# Fitting an antibody to a bacterial regulator, mutation by mutation

The surface this antibody covers is mostly one helix, where methionines, leucines, a valine and a tyrosine form an oily strip ending in acidic aspartates. A neighboring loop completes the site. The target is a post-transcriptional regulator from Bacillales, and the binder is an antibody Fv. Every structure and binding outcome here comes from computational prediction, not measurement.

Target sequence: MPEHELMQCIEELCNSKAREFRMYGYENVTGEQVWACVSENYRRGWPRLNRLVNDIISLKANRFMNWLMLSVYKDDDDKNEKK

Starting design: VH: DVQLQESGPSLVKPSQTLSLTCSVTGDLVTRQSWSWIRKFPGNRLEYMGFVLSSGVIYYNPSLKSRISITRDTSKNQYYLDLNSVTTEDTATYYCANLRQTYWGQGTLVTVSA VL: DIVLTQSPATLSVTPGNSVSLSCRASQSVGSYLHWYQQKSHESPRLLIKYASTRISGIPSRFSGSGSGTDFTLSINSVETEDFGMYFCQQIQEVPVTFGGGTKLEIK

A model of the two together, with the target as the first chain:
Amino acid sequence: MPEHELMQCIEELCNSKAREFRMYGYENVTGEQVWACVSENYRRGWPRLNRLVNDIISLKANRFMNWLMLSVYKDDDDKNEKK
Amino acid sequence: DVQLQESGPSLVKPSQTLSLTCSVTGDLVTRQSWSWIRKFPGNRLEYMGFVLSSGVIYYNPSLKSRISITRDTSKNQYYLDLNSVTTEDTATYYCANLRQTYWGQGTLVTVSA
Amino acid sequence: DIVLTQSPATLSVTPGNSVSLSCRASQSVGSYLHWYQQKSHESPRLLIKYASTRISGIPSRFSGSGSGTDFTLSINSVETEDFGMYFCQQIQEVPVTFGGGTKLEIK
Repeated sequence: MPEHELMQCIEELCNSKAREFRMYGYENVTGEQVWACVSENYRRGWPRLNRLVNDIISLKANRFMNWLMLSVYKDDDDKNEKK
Repeated sequence: DVQLQESGPSLVKPSQTLSLTCSVTGDLVTRQSWSWIRKFPGNRLEYMGFVLSSGVIYYNPSLKSRISITRDTSKNQYYLDLNSVTTEDTATYYCANLRQTYWGQGTLVTVSA
Repeated sequence: DIVLTQSPATLSVTPGNSVSLSCRASQSVGSYLHWYQQKSHESPRLLIKYASTRISGIPSRFSGSGSGTDFTLSINSVETEDFGMYFCQQIQEVPVTFGGGTKLEIK
């Protein structure tokens, strides 16, 4: 599969997951946030396509919200150190 | 320096909506993530929910059907609405940033007939 | 929900002595555990973040330790200004939860 077609497929899956979360009442969730969450562990190496797809589809709202919250804590820590 | 100040009624009747305002100074309300926390008589703390700088909102499931958190960028404020209150909602309500490094002074809200 | 159990509920101490406050989690929270102090008529104040990292401006007599389910806040040589409530908080998972608190009071 060409790389740009793979990335488009990933984007579409993540956007679909974000819509699912918005239906549960998690306002303003984006597919980019979903991808950032799912791909965090991929920095050491990308998984096979079927695992990548499953990682997106199986992502639970609670796990995603935990990740978002902790990410903001990390960013705020970095900013407060600069003060 | 960020400063937070709660405002709103100190007395609310059962079944009404408790509405509180947090006024933010020293930063834009959209640049940080904010929370509401309350302390009941007897010193029990409850985390009510948050709004992230991105606008993503989370509510504690214990309050999900009753709670709403919103922001107003033009007034640089964020808000708590808690519907259908009972005497069990009597507490001191605090606004705070997500990490709770800045807190408002707190406002006691009593729910009584 | 992750339950945090703080013990003791009340701790009486003579200034100058050292104390340890316990917080136990119902499941692992890793190091995602914070400690707060709240004095009478004041808002809570963050003391320790991530189990052991002291916040800038907090006296060195305060220290935190532990990971997983067992956490300790230690106050070496308690001063009169230290009396008040102490709360632990976990941020490992939503909903964010607090312990029931330990009241530190003069003996």

H: and L: mark the antibody's heavy and light chains, and unprefixed residues belong to the target. Numbering is sequential along each chain. Each mutant is built on and compared with the baseline, the best design so far.

## 1. H:Y58N + L:E93D + L:V96P

Predicted affinity is higher than for the starting design, and all three mutations enter the baseline. Where L:Glu93 only grazes Asn66, the shorter L:Asp93 rests against it and forms a hydrogen bond. H:Asn58 and L:Pro96 keep their predecessors' partners, Met65 and Met69 respectively. Elsewhere, H:Ser54 gains a hydrogen bond to Gln33. No single mutation can claim the credit.

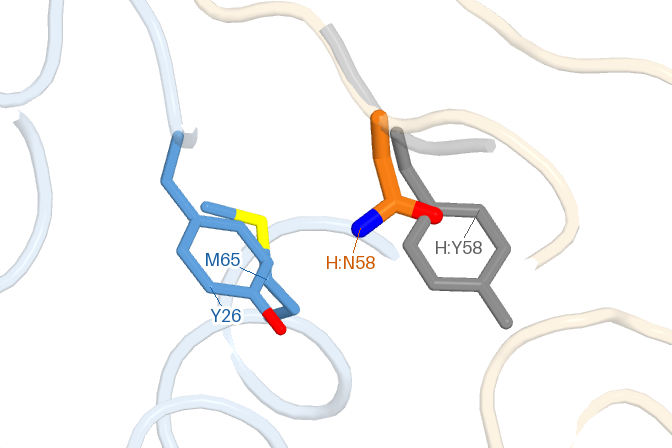
H:Y58N beside Tyr26 and Met65, with the old side chain in gray, the new one in orange and target residues in blue. Throughout, dashed lines are the polar contacts of just the one model drawn; some don't hold up in repeat predictions, and the text doesn't count them.

## 2. L:I91M + L:V94Q

This pair comes out behind in the prediction. L:Met91 trades Leu70 for Met69, while L:Gln94 puts a polar amide against Met65 and Met69, where valine is probably the better match. L:Asp93 also loses its hold on Asn66.

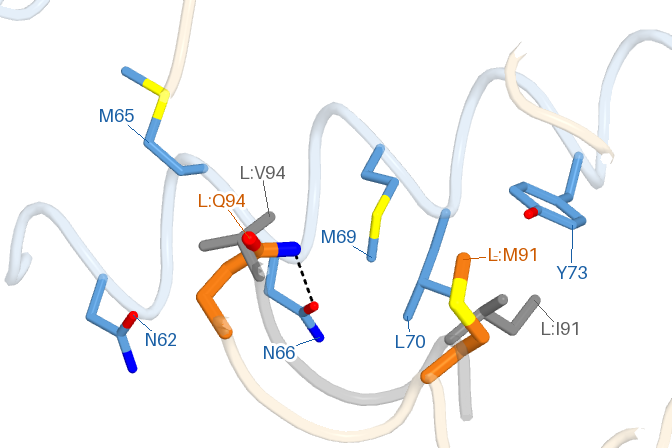
L:V94Q and L:I91M with Met65, Asn66, Met69, Leu70 and Tyr73.

## 3. H:S33H + H:L52E

Predicted affinity is far lower. The partners stay the same, with H:His33 against Val72 and H:Glu52 against Leu68. Pressing a carboxylate onto leucine probably costs it favorable contact with water, though the bulkier histidine may share the blame.

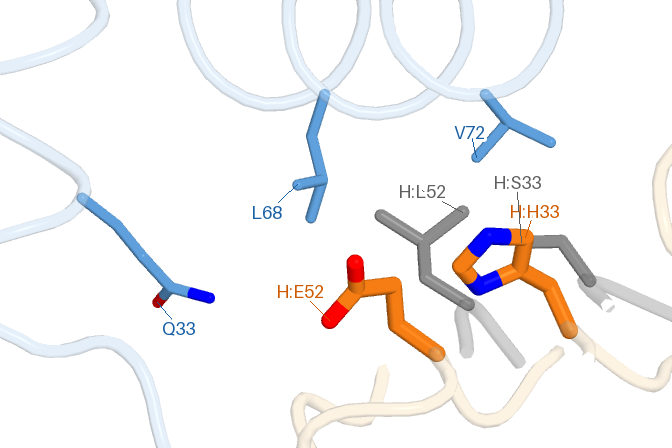
H:L52E and H:S33H near Gln33, Leu68 and Val72.

## 4. H:L98F + L:Y32V + L:P96A

The prediction puts this mutant behind the baseline. H:Phe98 leans on Tyr73 but lacks the leucine's backbone hydrogen bond to it, and L:Val32 still reaches Leu70. Met69 loses contact with both L:Ala96 and H:Phe50, so poorer cover of that methionine is a plausible cost.

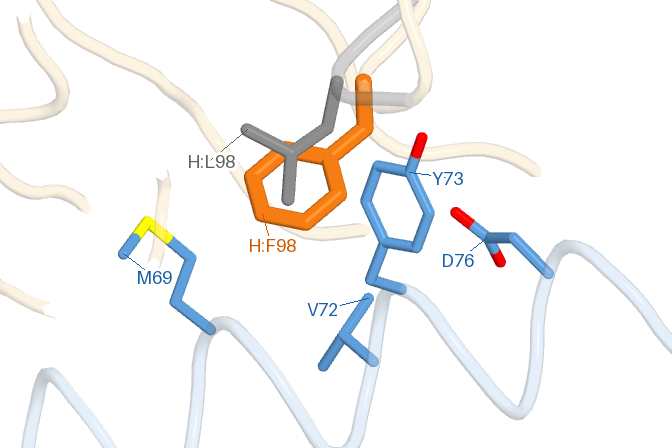
H:L98F among Met69, Val72, Tyr73 and Asp76.

## 5. H:I57L + L:D93A

Predicted affinity is essentially unchanged, so the baseline stays. H:Leu57 gives up a backbone hydrogen bond with Glu27, and L:Ala93 cannot make the aspartate's bond to Asn66. Either these bonds add little, or a new contact between H:Phe50 and Met65 compensates.

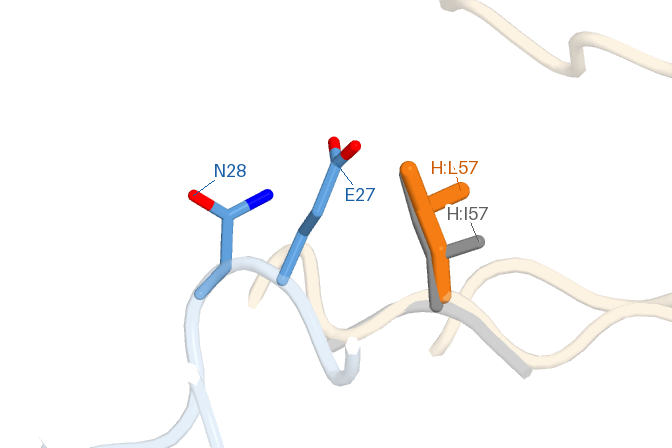
H:I57L next to Glu27 and Asn28.

## 6. H:I57H + H:R99D

Here predicted affinity is lower. H:Asp99 keeps the arginine's contact with Tyr73 but brings a negative charge close to Asp76, which likely repels it. H:His57 also loses the backbone bond with Glu27, a loss that mutant 5 tolerates.

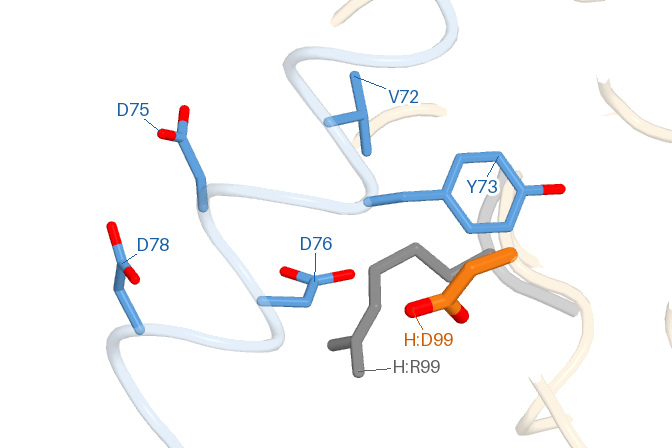
H:R99D with Val72, Tyr73, Asp75, Asp76 and Asp78.

## 7. L:V94W

This single mutation comes out far behind in the prediction. Tryptophan reaches Asn62 but gives up valine's contact with Met65 and its backbone hydrogen bond to Asn66. Neighboring L:Asp93 lets go of Asn66 too. The large ring seems to keep this loop from seating properly on the helix.

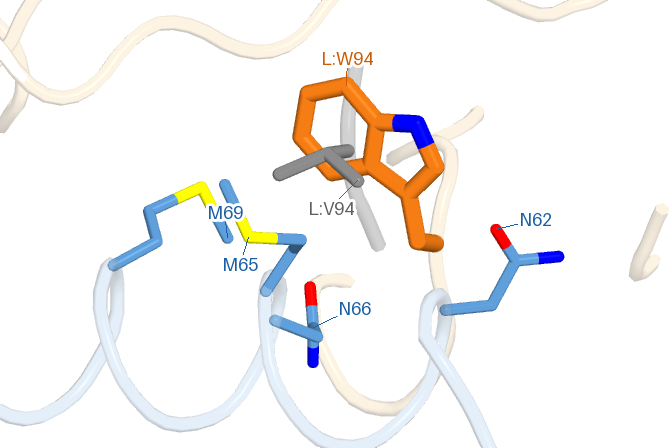
L:V94W facing Asn62, Met65, Asn66 and Met69.

## 8. H:L98F + H:R99T + H:Q100L

The trio finishes level in the prediction and is not kept. H:Thr99 adds a hydrogen bond to Asp76, while H:Phe98 again lacks the backbone bond to Tyr73 and H:Leu100 loses the glutamine's faint touch on that tyrosine. Gains and losses may cancel.

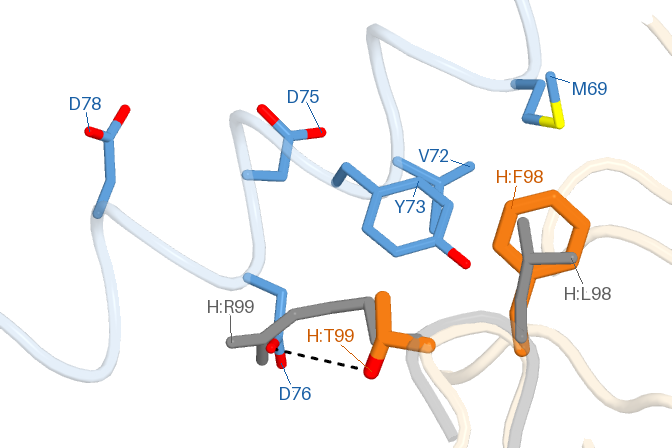
H:R99T and H:L98F alongside Met69, Val72, Tyr73 and Asp76.

## 9. H:D27W + H:N58W + L:I91F

With these three aromatics, predicted affinity is lower. H:Trp27 brushes Lys82, H:Trp58 adds Tyr26 to the existing Met65 contact, and L:Phe91 retains Leu70 and Tyr73. The contacts do not explain the decline.

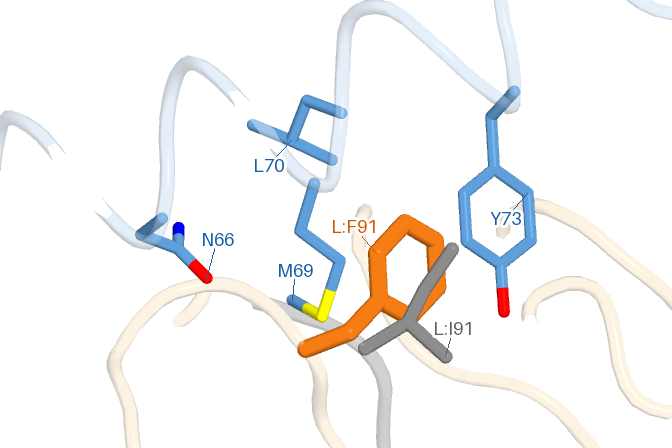
L:I91F near Asn66, Met69, Leu70 and Tyr73.

## 10. H:N58Y

Restoring the original tyrosine leaves predicted affinity about the same, and the baseline keeps asparagine. Either side chain lies against Met65. This suggests that mutant 1 owes its gain mainly to the light chain mutations.

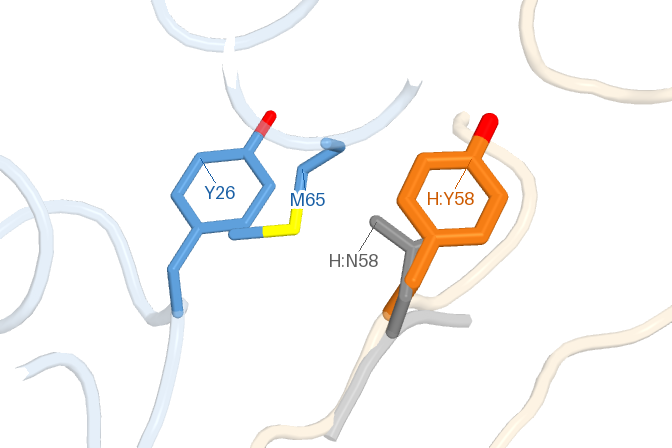
H:N58Y beside Tyr26 and Met65.

## 11. H:N58Y + H:R99T

This combination comes out ahead in the prediction and becomes the baseline. Where H:Arg99 touches only Tyr73, H:Thr99 also meets Val72 and Asp76 and hydrogen-bonds to the latter, a natural pairing of hydroxyl and carboxylate. H:Tyr58 stays on Met65. Since H:N58Y alone is neutral, threonine is the likely source of the gain, at least in this company.

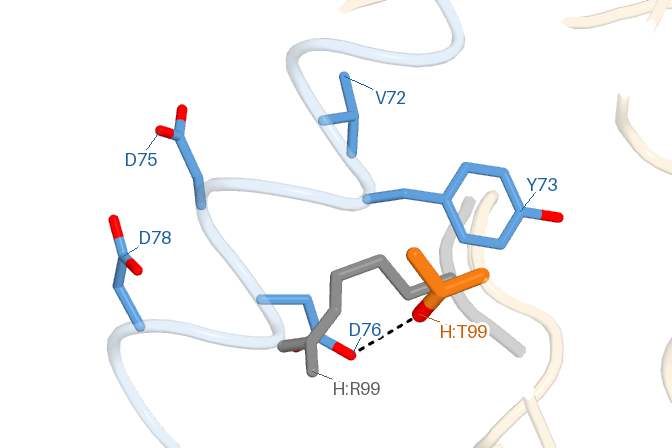
H:R99T with Val72, Tyr73, Asp75, Asp76 and Asp78.

## 12. H:L52K + H:T99A

Predicted affinity falls far below the new baseline. H:Ala99 keeps Tyr73 but loses Val72 and Asp76, hydrogen bond included, and L:Tyr50 loses its bond to Asp77. H:Lys52 finds hydrogen bonds to Ser71 and the Leu68 backbone, yet places a charge against that leucine, as in mutant 3. Either mutation could be costly.

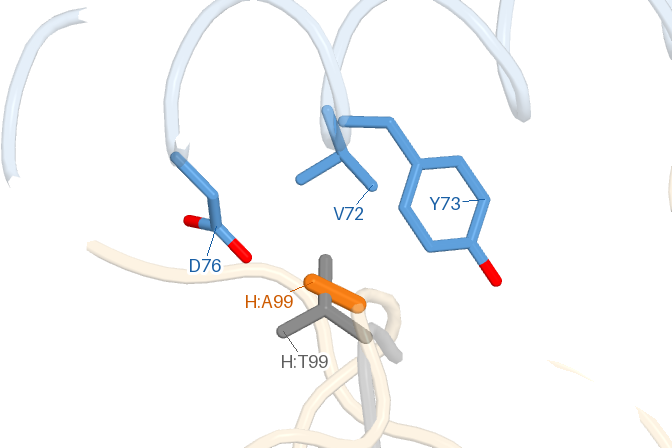
H:T99A next to Val72, Tyr73 and Asp76.

## 13. L:I91L

The prediction is about even, and isoleucine stays. Leucine holds on to Tyr73, swaps Leu70 for Met69 and adds a backbone hydrogen bond to Asn66. The two similarly sized hydrophobic residues appear interchangeable here.

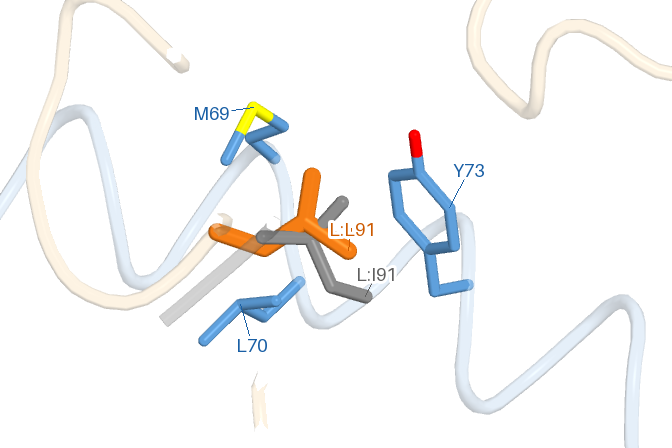
L:I91L among Met69, Leu70 and Tyr73.

## 14. L:Q92K

Predicted affinity holds steady, and the mutation is left out. Both residues bond to Asn66 through the backbone, which may be why the side chain matters little. L:Asp93 regains its own bond to Asn66 without evident benefit.

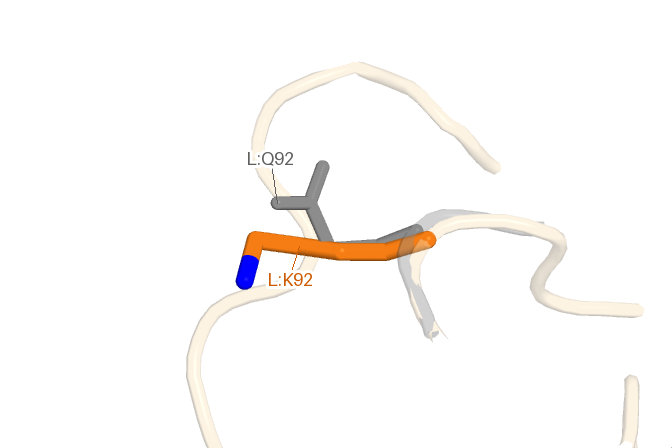
L:Q92K, with no target residue close enough to draw.

## 15. H:Y59F

Predicted affinity is higher, and the mutation is kept. H:Tyr59 has no lasting contact with the target, whereas H:Phe59 settles against Tyr24, Gly25 and Tyr26 and makes a backbone hydrogen bond to Tyr26. H:Tyr58 now reaches Tyr26 too, and framework residue H:Lys64 meets Tyr24. Removing the hydroxyl plausibly lets the ring tuck in without burying a polar group.

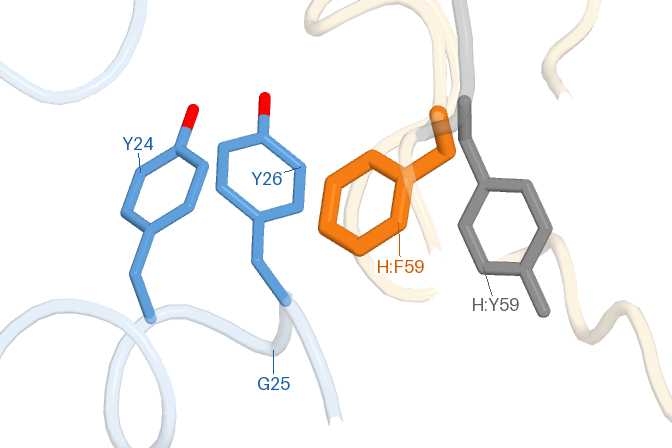
H:Y59F beside Tyr24, Gly25 and Tyr26.

## The final design

Mutant 15 is the best design overall, with a confidently modelled interface and far higher predicted affinity than the start. It carries H:Y59F + H:R99T + L:E93D + L:V96P.

Final sequence: VH: DVQLQESGPSLVKPSQTLSLTCSVTGDLVTRQSWSWIRKFPGNRLEYMGFVLSSGVIYFNPSLKSRISITRDTSKNQYYLDLNSVTTEDTATYYCANLTQTYWGQGTLVTVSA VL: DIVLTQSPATLSVTPGNSVSLSCRASQSVGSYLHWYQQKSHESPRLLIKYASTRISGIPSRFSGSGSGTDFTLSINSVETEDFGMYFCQQIQDVPPTFGGGTKLEIK

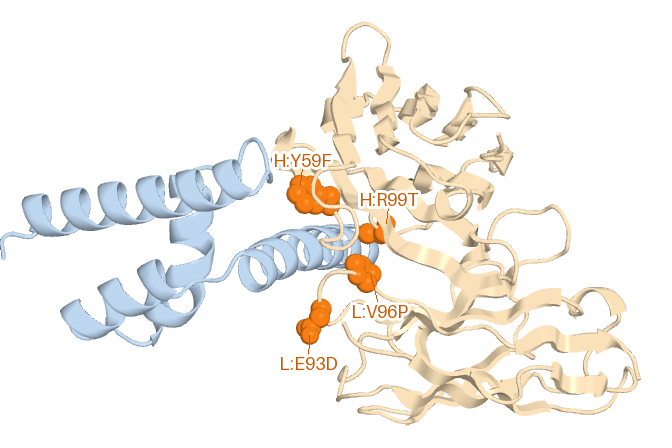
The final complex, with the target in pale blue, the binder in pale orange and side chains that differ from the start as orange spheres.

## What this target wants

Along the helix, the predictions favor modest hydrophobic side chains: H:Leu52 on Leu68, L:Val94 on Met65 and Met69, L:Pro96 on Met69, H:Leu98 on Val72 and Tyr73, and L:Ile91 or leucine on Tyr73.

At the acidic end, they favor small, polar H:Thr99 beside Asp76, although the final model retains that contact without the hydrogen bond. L:Lys49 and L:Tyr50 hold Asp77 with a salt bridge and a hydrogen bond. Around the target's loop, the preference is for the nonpolar ring of H:Phe59, supported by backbone hydrogen bonds to Tyr26, Glu27 and Asn28.

The clearest thing to avoid is a bulky ring in place of L:Val94. Mutants with several changes also argue, less directly, against replacing H:Leu52 with either charge, putting an acid beside Asp76, or stripping contacts from Met69.